The target was the putative regulatory protein HXX08_05620 from a Chloroflexota bacterium.

Target sequence: MKTSAGNEPQEGEINQPALYRNTPRLPDPEFVSVGFGGQVAMNRVLALLTPDTAPVRRLLHDARDKGLLIDATYGRKTRAVLVLDTGHVLAAALTPDTITGRYQQKQSR

Starting nanobody, numbered sequentially along the chain: DVQLVESGGGLVQPGGSLRLSCAASESTFSNYPMAWYRQGPGEQRELVAVITISSFGLYADSVKGRFTISRDNAKNMVYLLMSNLRPEDTAVYYCNRLHSDPWGQGTQVTVSS

Co-folded model of the target and the binder:
Amino acid sequence: MKTSAGNEPQEGEINQPALYRNTPRLPDPEFVSVGFGGQVAMNRVLALLTPDTAPVRRLLHDARDKGLLIDATYGRKTRAVLVLDTGHVLAAALTPDTITGRYQQKQSR
Amino acid sequence: DVQLVESGGGLVQPGGSLRLSCAASESTFSNYPMAWYRQGPGEQRELVAVITISSFGLYADSVKGRFTISRDNAKNMVYLLMSNLRPEDTAVYYCNRLHSDPWGQGTQVTVSS
């Protein structure tokens, strides 16, 4: 049991969440559906996560407590957690694979 | 105007560790995600890690498993713990808010035998 407690991220033995992009400037916005007529600008998304680990579930709870949760599930089960560069966290009822699949289709030639 | 002061860089051997610190002059610091960037010789500045308002860390693929970002909002500090350093980690490291133009002087990290 070598994990840190509290709000700090875990060191490298745990798969750390990856940044979706690592450029310092915003690219042009690309809007992708997150379900129920909602859309998100993918250029604002830092990460797409599943809520299947304790750190991600805690992130959701902390975001709600701070008024930073954008709940786009409309009462359905949360299947994706999108971390935004504004500090907001968006909960969606679509999976990360579904959202990235829609984004990839918009990126086609 | 926010002032950002990076420190903790230095010369280290491959496999070594360093802890970078970032001090911000502005007390509203805790209201924003904070980030570490780096710029290698002849390279564009690249995002390395982000820490959210909820202290949740996100990492570039090149540093996952080796770097850890953290923050101390009471002290207006952000940290980057760098472990298992490689020559390609050599760069000037900067902290900032995301998408913000004012930059500090940065702190040089050199990984060389």

All structures and binding outcomes described here were computed, and none was measured.

Round 1 tested H99Y in the binder's CDR3, and the predicted binding verdict was strongly unfavorable. H99 had rested against target L26 and D85 and formed a hydrogen bond with D85. The tyrosine variant could not be placed on the target with confidence, so it offered no new contacts to compare. Loss of the hydrogen bond may have mattered in the starting design, but the cause was uncertain. That design remained the running best.

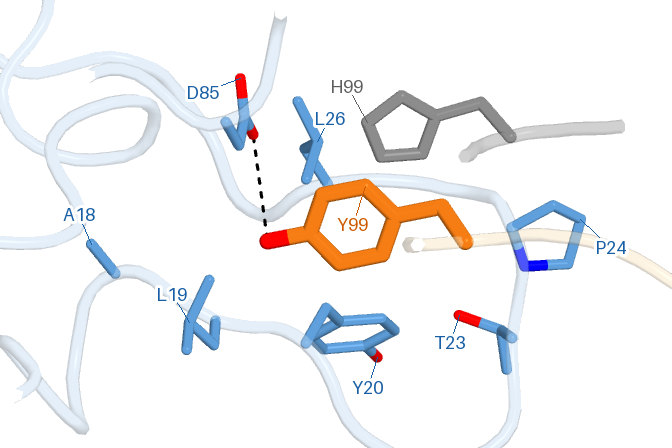
H99Y near target P24, L26 and D85, with the old side chain in gray, the new one in orange and target residues in blue. Throughout, dashed lines are the polar contacts of just the one model drawn; the text follows the consensus of the predictions, so the two can differ.

In round 2, with Y59V installed in CDR2, the nanobody was predicted to be a superior binder. Y59 had leaned on target Q16 while its backbone hydrogen-bonded to those of target P17 and L19. Valine gave up the Q16 contact but kept the backbone pairing, which its β-branched side chain, well suited to extended conformations, may have favored. Nearby, the binder's backbone bond from G65 to target Q16 disappeared and one from I69 formed. Binder A60 also reached target N22, while binder P33 and Y37 lost touch with target G87 and P24, respectively. Y59V was carried forward.

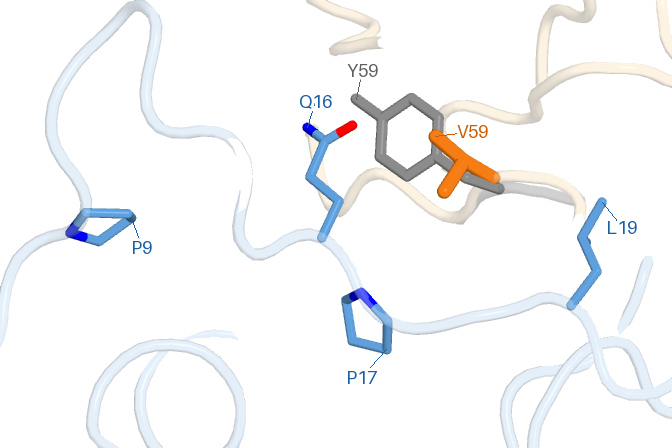
Y59V beside target Q16, P17 and L19.

Round 3 introduced S54L in CDR2, and the variant's modelled engagement with the target intensified. Serine had touched and hydrogen-bonded to target D62. Leucine instead lay against target L59, A63 and K66, all helical residues, and the neighboring L68. These offer a largely nonpolar surface, counting the aliphatic stem of the lysine, and burying it was probably worth more than the polar bond it replaced. Elsewhere, binder E46 gained a hydrogen bond to target N22 as A60 drew away from it, and binder F56 reached target V83. The design with Y59V and S54L became the running best.

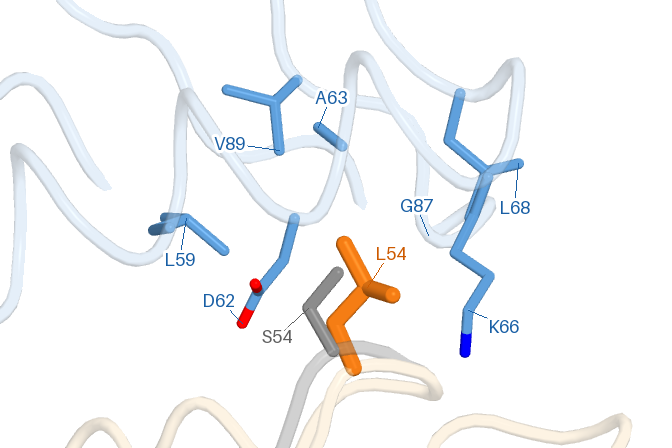
S54L among target L59, D62, A63, K66 and L68.

Round 4 restored the original tyrosine with V59Y, and the computed verdict on binding was strongly unfavorable. In the running best, V59 had come to touch target Q16, and tyrosine made the same contact and the same backbone bonds to target P17 and L19. The differences lay around it. Target Q16 bonded to the backbone of binder G65 and F67, as at the start, and lost its contacts with binder T68 and I69. Binder F56 also lost target V83. Together with round 2, this suggested that valine helped by letting the target's Q16 segment settle differently against the framework. V59 was retained.

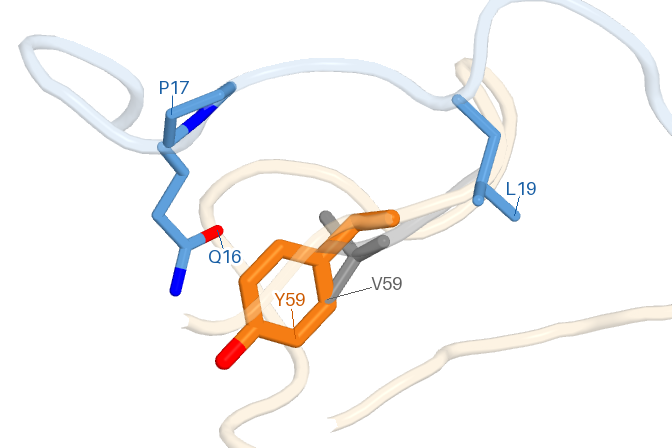
V59Y beside target Q16, P17 and L19, with the old binder laid onto the new pose.

In round 5, with F56L and L58S installed together in CDR2, the nanobody was expected to be a far inferior binder. F56 had occupied a hydrophobic pocket lined by target P17, L49, P55, V56, L59 and V83. Binder L58 had covered the adjoining patch of target P17, L19, L46, A47 and V83. No reliable complex emerged for the variant. A smaller side chain at one site and a small polar one at the other plausibly left both surfaces underfilled, although their effects could not be separated. Neither swap was kept.

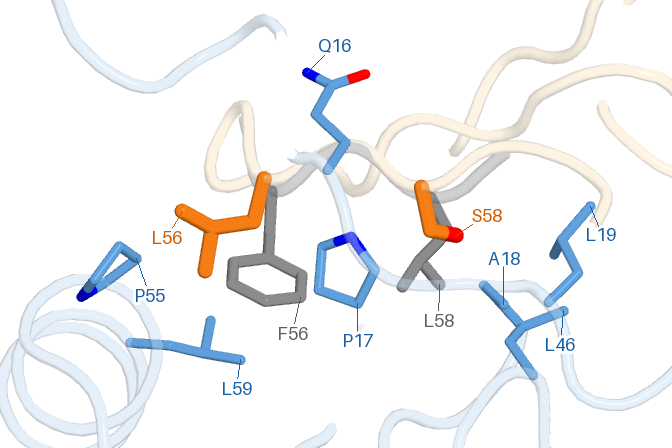
F56L and L58S near target P17, L19, L46, P55 and L59, with the variant laid onto the earlier design's pose.

Round 6 combined F56W and L58I, and the variant's predicted engagement with the target faded sharply. Tryptophan kept most of the phenylalanine's partners but lost target P55, and isoleucine kept most of the leucine's but lost target P17. Binder V50 also parted from target L19, binder L54 from target L59, and binder E46 from target N22. Both replacements were hydrophobic, so shape seemed the likelier problem, whether the larger ring, the shifted branch point or both. The running best was unchanged.

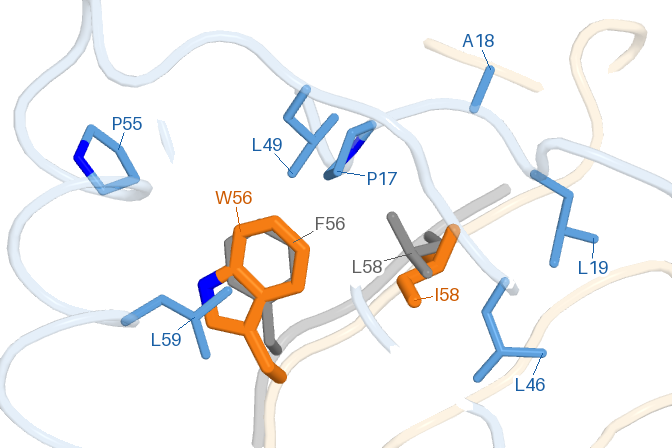
F56W and L58I against target P17, L19, L46, L49, P55 and L59.

For F56Y alone, in round 7, the predicted binding verdict was unfavorable. Tyrosine still met target P17, L49, L59 and V83, but no longer touched P55 and V56 on the helical side of the pocket. Its hydroxyl adds length and polarity, and with no hydrogen bond evident to compensate, it may have kept the ring from seating fully. F56 stayed.

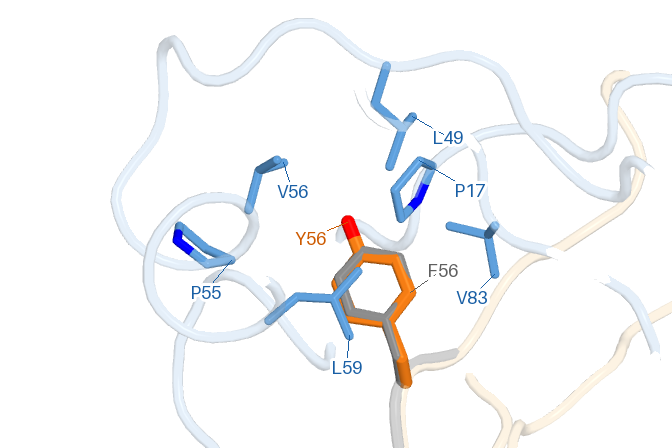
F56Y among target P17, L49, P55, V56, L59 and V83.

In round 8, with T52F in CDR2 and L98N in CDR3, the nanobody was predicted to prove a much weaker binder. T52 had only grazed target L46 and V83, whereas L98 had sat against target L46 and D85. The variant yielded no dependable pose. Phenylalanine may have been too large for the space at position 52, or asparagine too polar to cover target L46, and the pair did not distinguish these explanations. Both swaps were dropped.

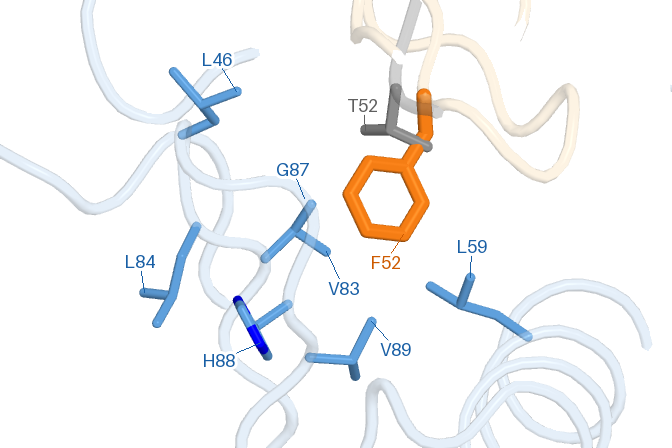
T52F near target L46, V83, G87 and V89.

Round 9 paired N31D in CDR1 with H99Y in CDR3, and the variant's computed engagement with the target strengthened. Binder position 31 made no stable target contact as either asparagine or aspartate. Y99 gave up the histidine's hydrogen bond to target D85 but still touched L26 and D85, and its larger ring extended along the target loop to P24 and R25. Binder L58 lost target V83. The broader loop contact was a plausible source of the gain, yet the same swap had fared very poorly in round 1, without Y59V, S54L or N31D. Its effect therefore appeared to depend on context, and an indirect contribution from D31 could not be excluded. Both swaps joined the running best.

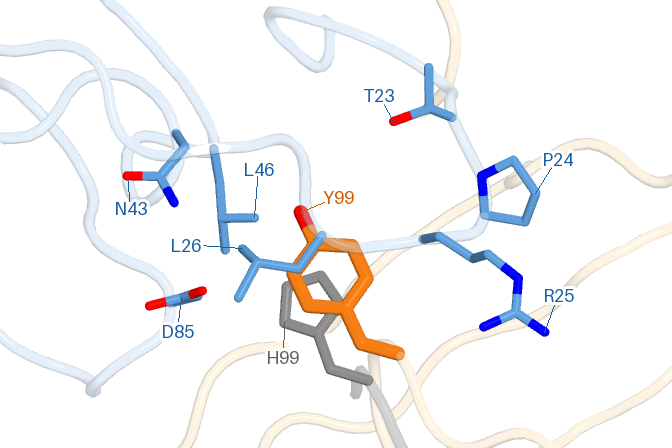
H99Y alongside target P24, R25, L26 and D85.

Round 10 brought together G57Y in CDR2 and L98Q in CDR3, and the modelled binding verdict was strongly unfavorable. G57, between the pocket-filling F56 and L58, had made only glancing contact with target Q16 and P17, while L98 had covered target L46 and D85. The variant had no trustworthy placement on the target. A large ring in place of glycine could have disturbed CDR2, and glutamine again put a polar group against target L46, but neither could be blamed individually. The running best stood.

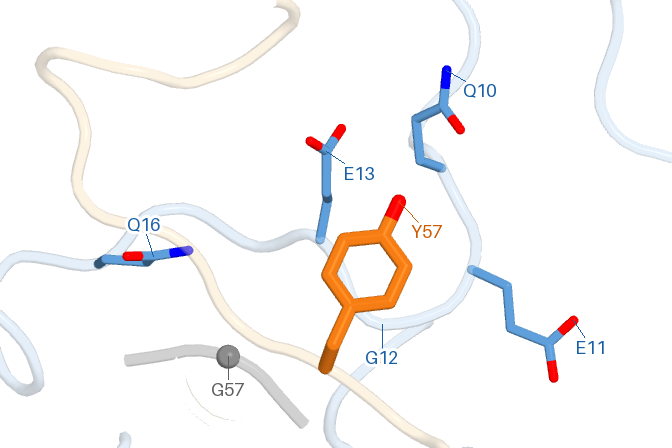
G57Y near target E11, G12, E13 and Q16.

In round 11, with only G57N installed, the nanobody was expected to be a far poorer binder. Asparagine merely brushed target P17 and lost the glycine's slight contact with Q16. Around it, binder F56 lost target V83, binder K64 lost target P17, and binder T68 lost its hydrogen bond to the backbone of target E13. Glycine's value thus probably lay in its small size or backbone freedom, which let other residues fit. G57 was retained.

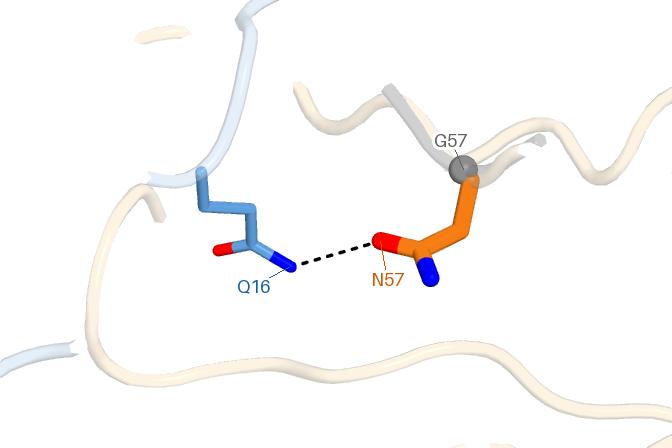
G57N beside target Q16.

Round 12 tested L58F in CDR2, and the variant's predicted engagement with the target fell steeply. Phenylalanine kept the leucine's contacts with target P17, L19 and A47 and exchanged L46 for V83, but the binder's pose shifted. Binder F56 lost target L49 and V83, and binder L54 lost target L59. The ring appeared too bulky for this patch, finding room at its neighbors' expense. L58 stayed.

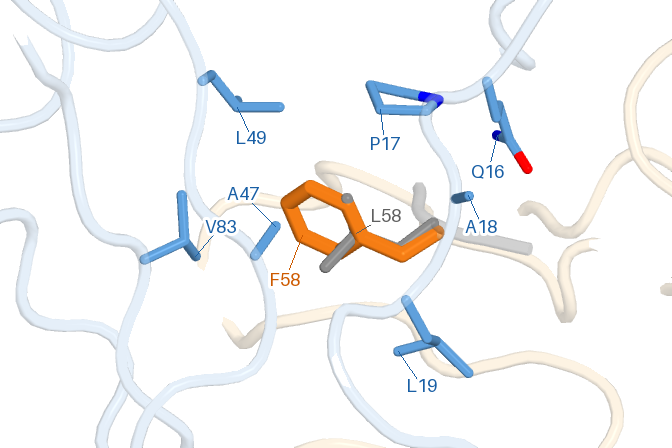
L58F among target P17, L19, A47, L49 and V83.

Looking at Y99F in round 13, the computed binding verdict was strongly unfavorable. Y99 had spanned target P24, R25, L26 and D85, but removing only its hydroxyl left no convincing bound arrangement. A polar group on the ring may suit this partly charged site, as both histidine and tyrosine supplied one. However, Y99 had shown no hydrogen bond, so the contacts did not explain the size of the loss. Tyrosine was kept.

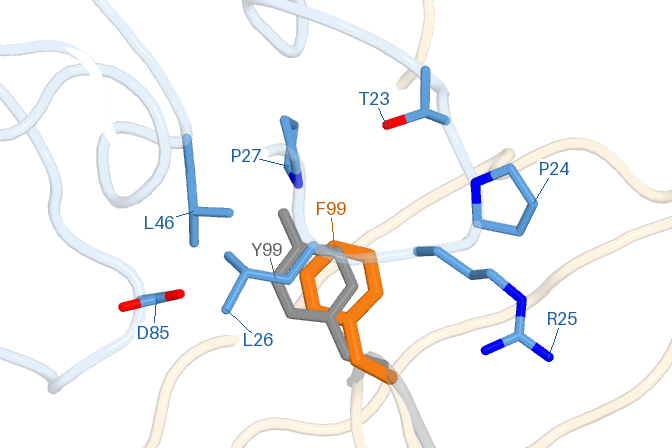
Y99F near target P24, R25, L26 and D85, with the variant laid onto the earlier design's pose.

In round 14, with L98F installed in CDR3, the nanobody was predicted to be a far inferior binder. Phenylalanine touched target L46 and D85 just as leucine had, while binder Y37 lost target P24 and binder V59 lost target Q16. The larger ring gained no new partner and may have nudged the binder out of position, though these modest changes did not fully account for the outcome. The swap was discarded.

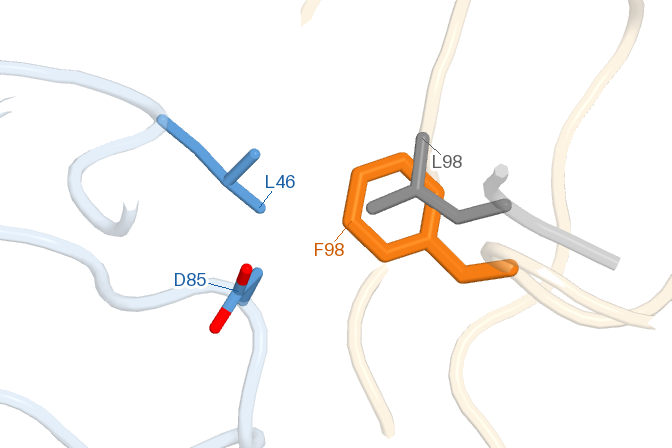
L98F against target L46 and D85.

Round 15 introduced F56M in CDR2, and the variant's modelled engagement with the target weakened greatly. Of the pocket that phenylalanine had filled, methionine touched only target L59, leaving P17, L49, P55, V56 and V83 uncovered. Binder K64 also lost target P17. A slender, flexible chain apparently could not replace a broad, flat ring, despite being hydrophobic. F56 remained.

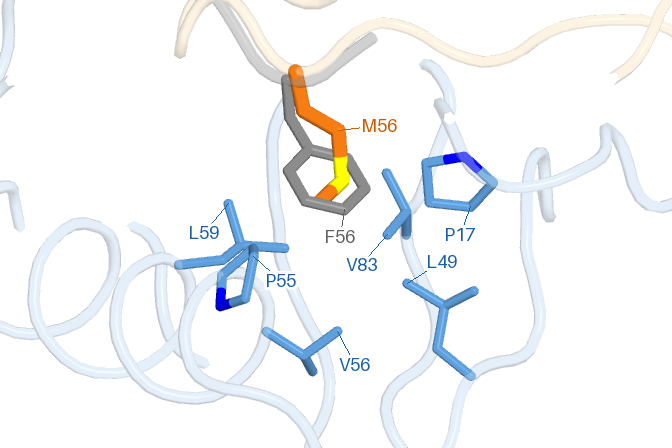
F56M among target P17, L49, P55, V56, L59 and V83.

Round 16 combined L58D in CDR2 with Y99Q in CDR3, and the predicted binding verdict was strongly unfavorable. L58 had covered target P17, L19, L46 and A47, and Y99 had lain along target P24, R25, L26 and D85. The variant could not be confidently positioned. Aspartate would bring a charge to a nonpolar patch and glutamine would remove the aromatic surface from the loop, and either might have sufficed. Neither was adopted.

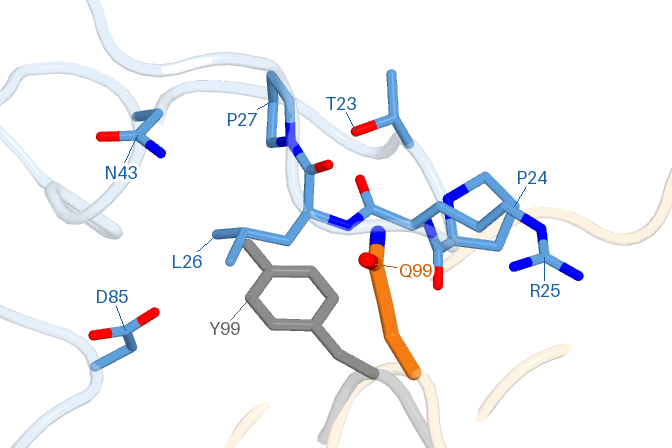
Y99Q near target P24, R25, L26 and D85, with the variant laid onto the earlier design's pose.

The best design overall was that of round 9, carrying N31D, S54L, Y59V and H99Y. It was predicted to bind far better than the starting nanobody, with a confidently modelled interface.

Final sequence: DVQLVESGGGLVQPGGSLRLSCAASESTFSDYPMAWYRQGPGEQRELVAVITILSFGLVADSVKGRFTISRDNAKNMVYLLMSNLRPEDTAVYYCNRLYSDPWGQGTQVTVSS

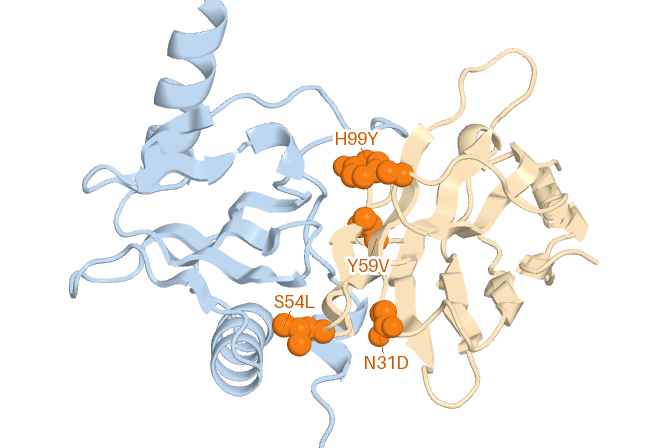
The whole final complex, with the target in pale blue, the binder in pale orange and the side chains that differ from the start as orange spheres.

For this target, the predictions favored a closely fitted hydrophobic CDR2. They preferred leucine at binder position 54 against target L59, A63, K66 and L68, phenylalanine at 56 in the pocket between target P17, L49 and the P55–L59 helix, and leucine at 58 over target L19, L46 and A47. Glycine suited position 57, and valine at 59 accompanied backbone pairing with target P17 and L19 and framework contacts from T68 and I69 to target Q16. In CDR3 they favored leucine at 98 against target L46 and D85, and tyrosine at 99 along target P24–L26, the latter only alongside the other retained swaps. Binder E46 and L47 at target N22, and a salt bridge from binder D101 to target R25, also supported the final model but were not varied. The predictions argued against tyrosine or methionine at 56, asparagine at 57, a return to tyrosine at 59, and phenylalanine at 58, 98 or 99. Polar replacements at 58 and 98 also fared poorly, although they were tried only in pairs with other swaps.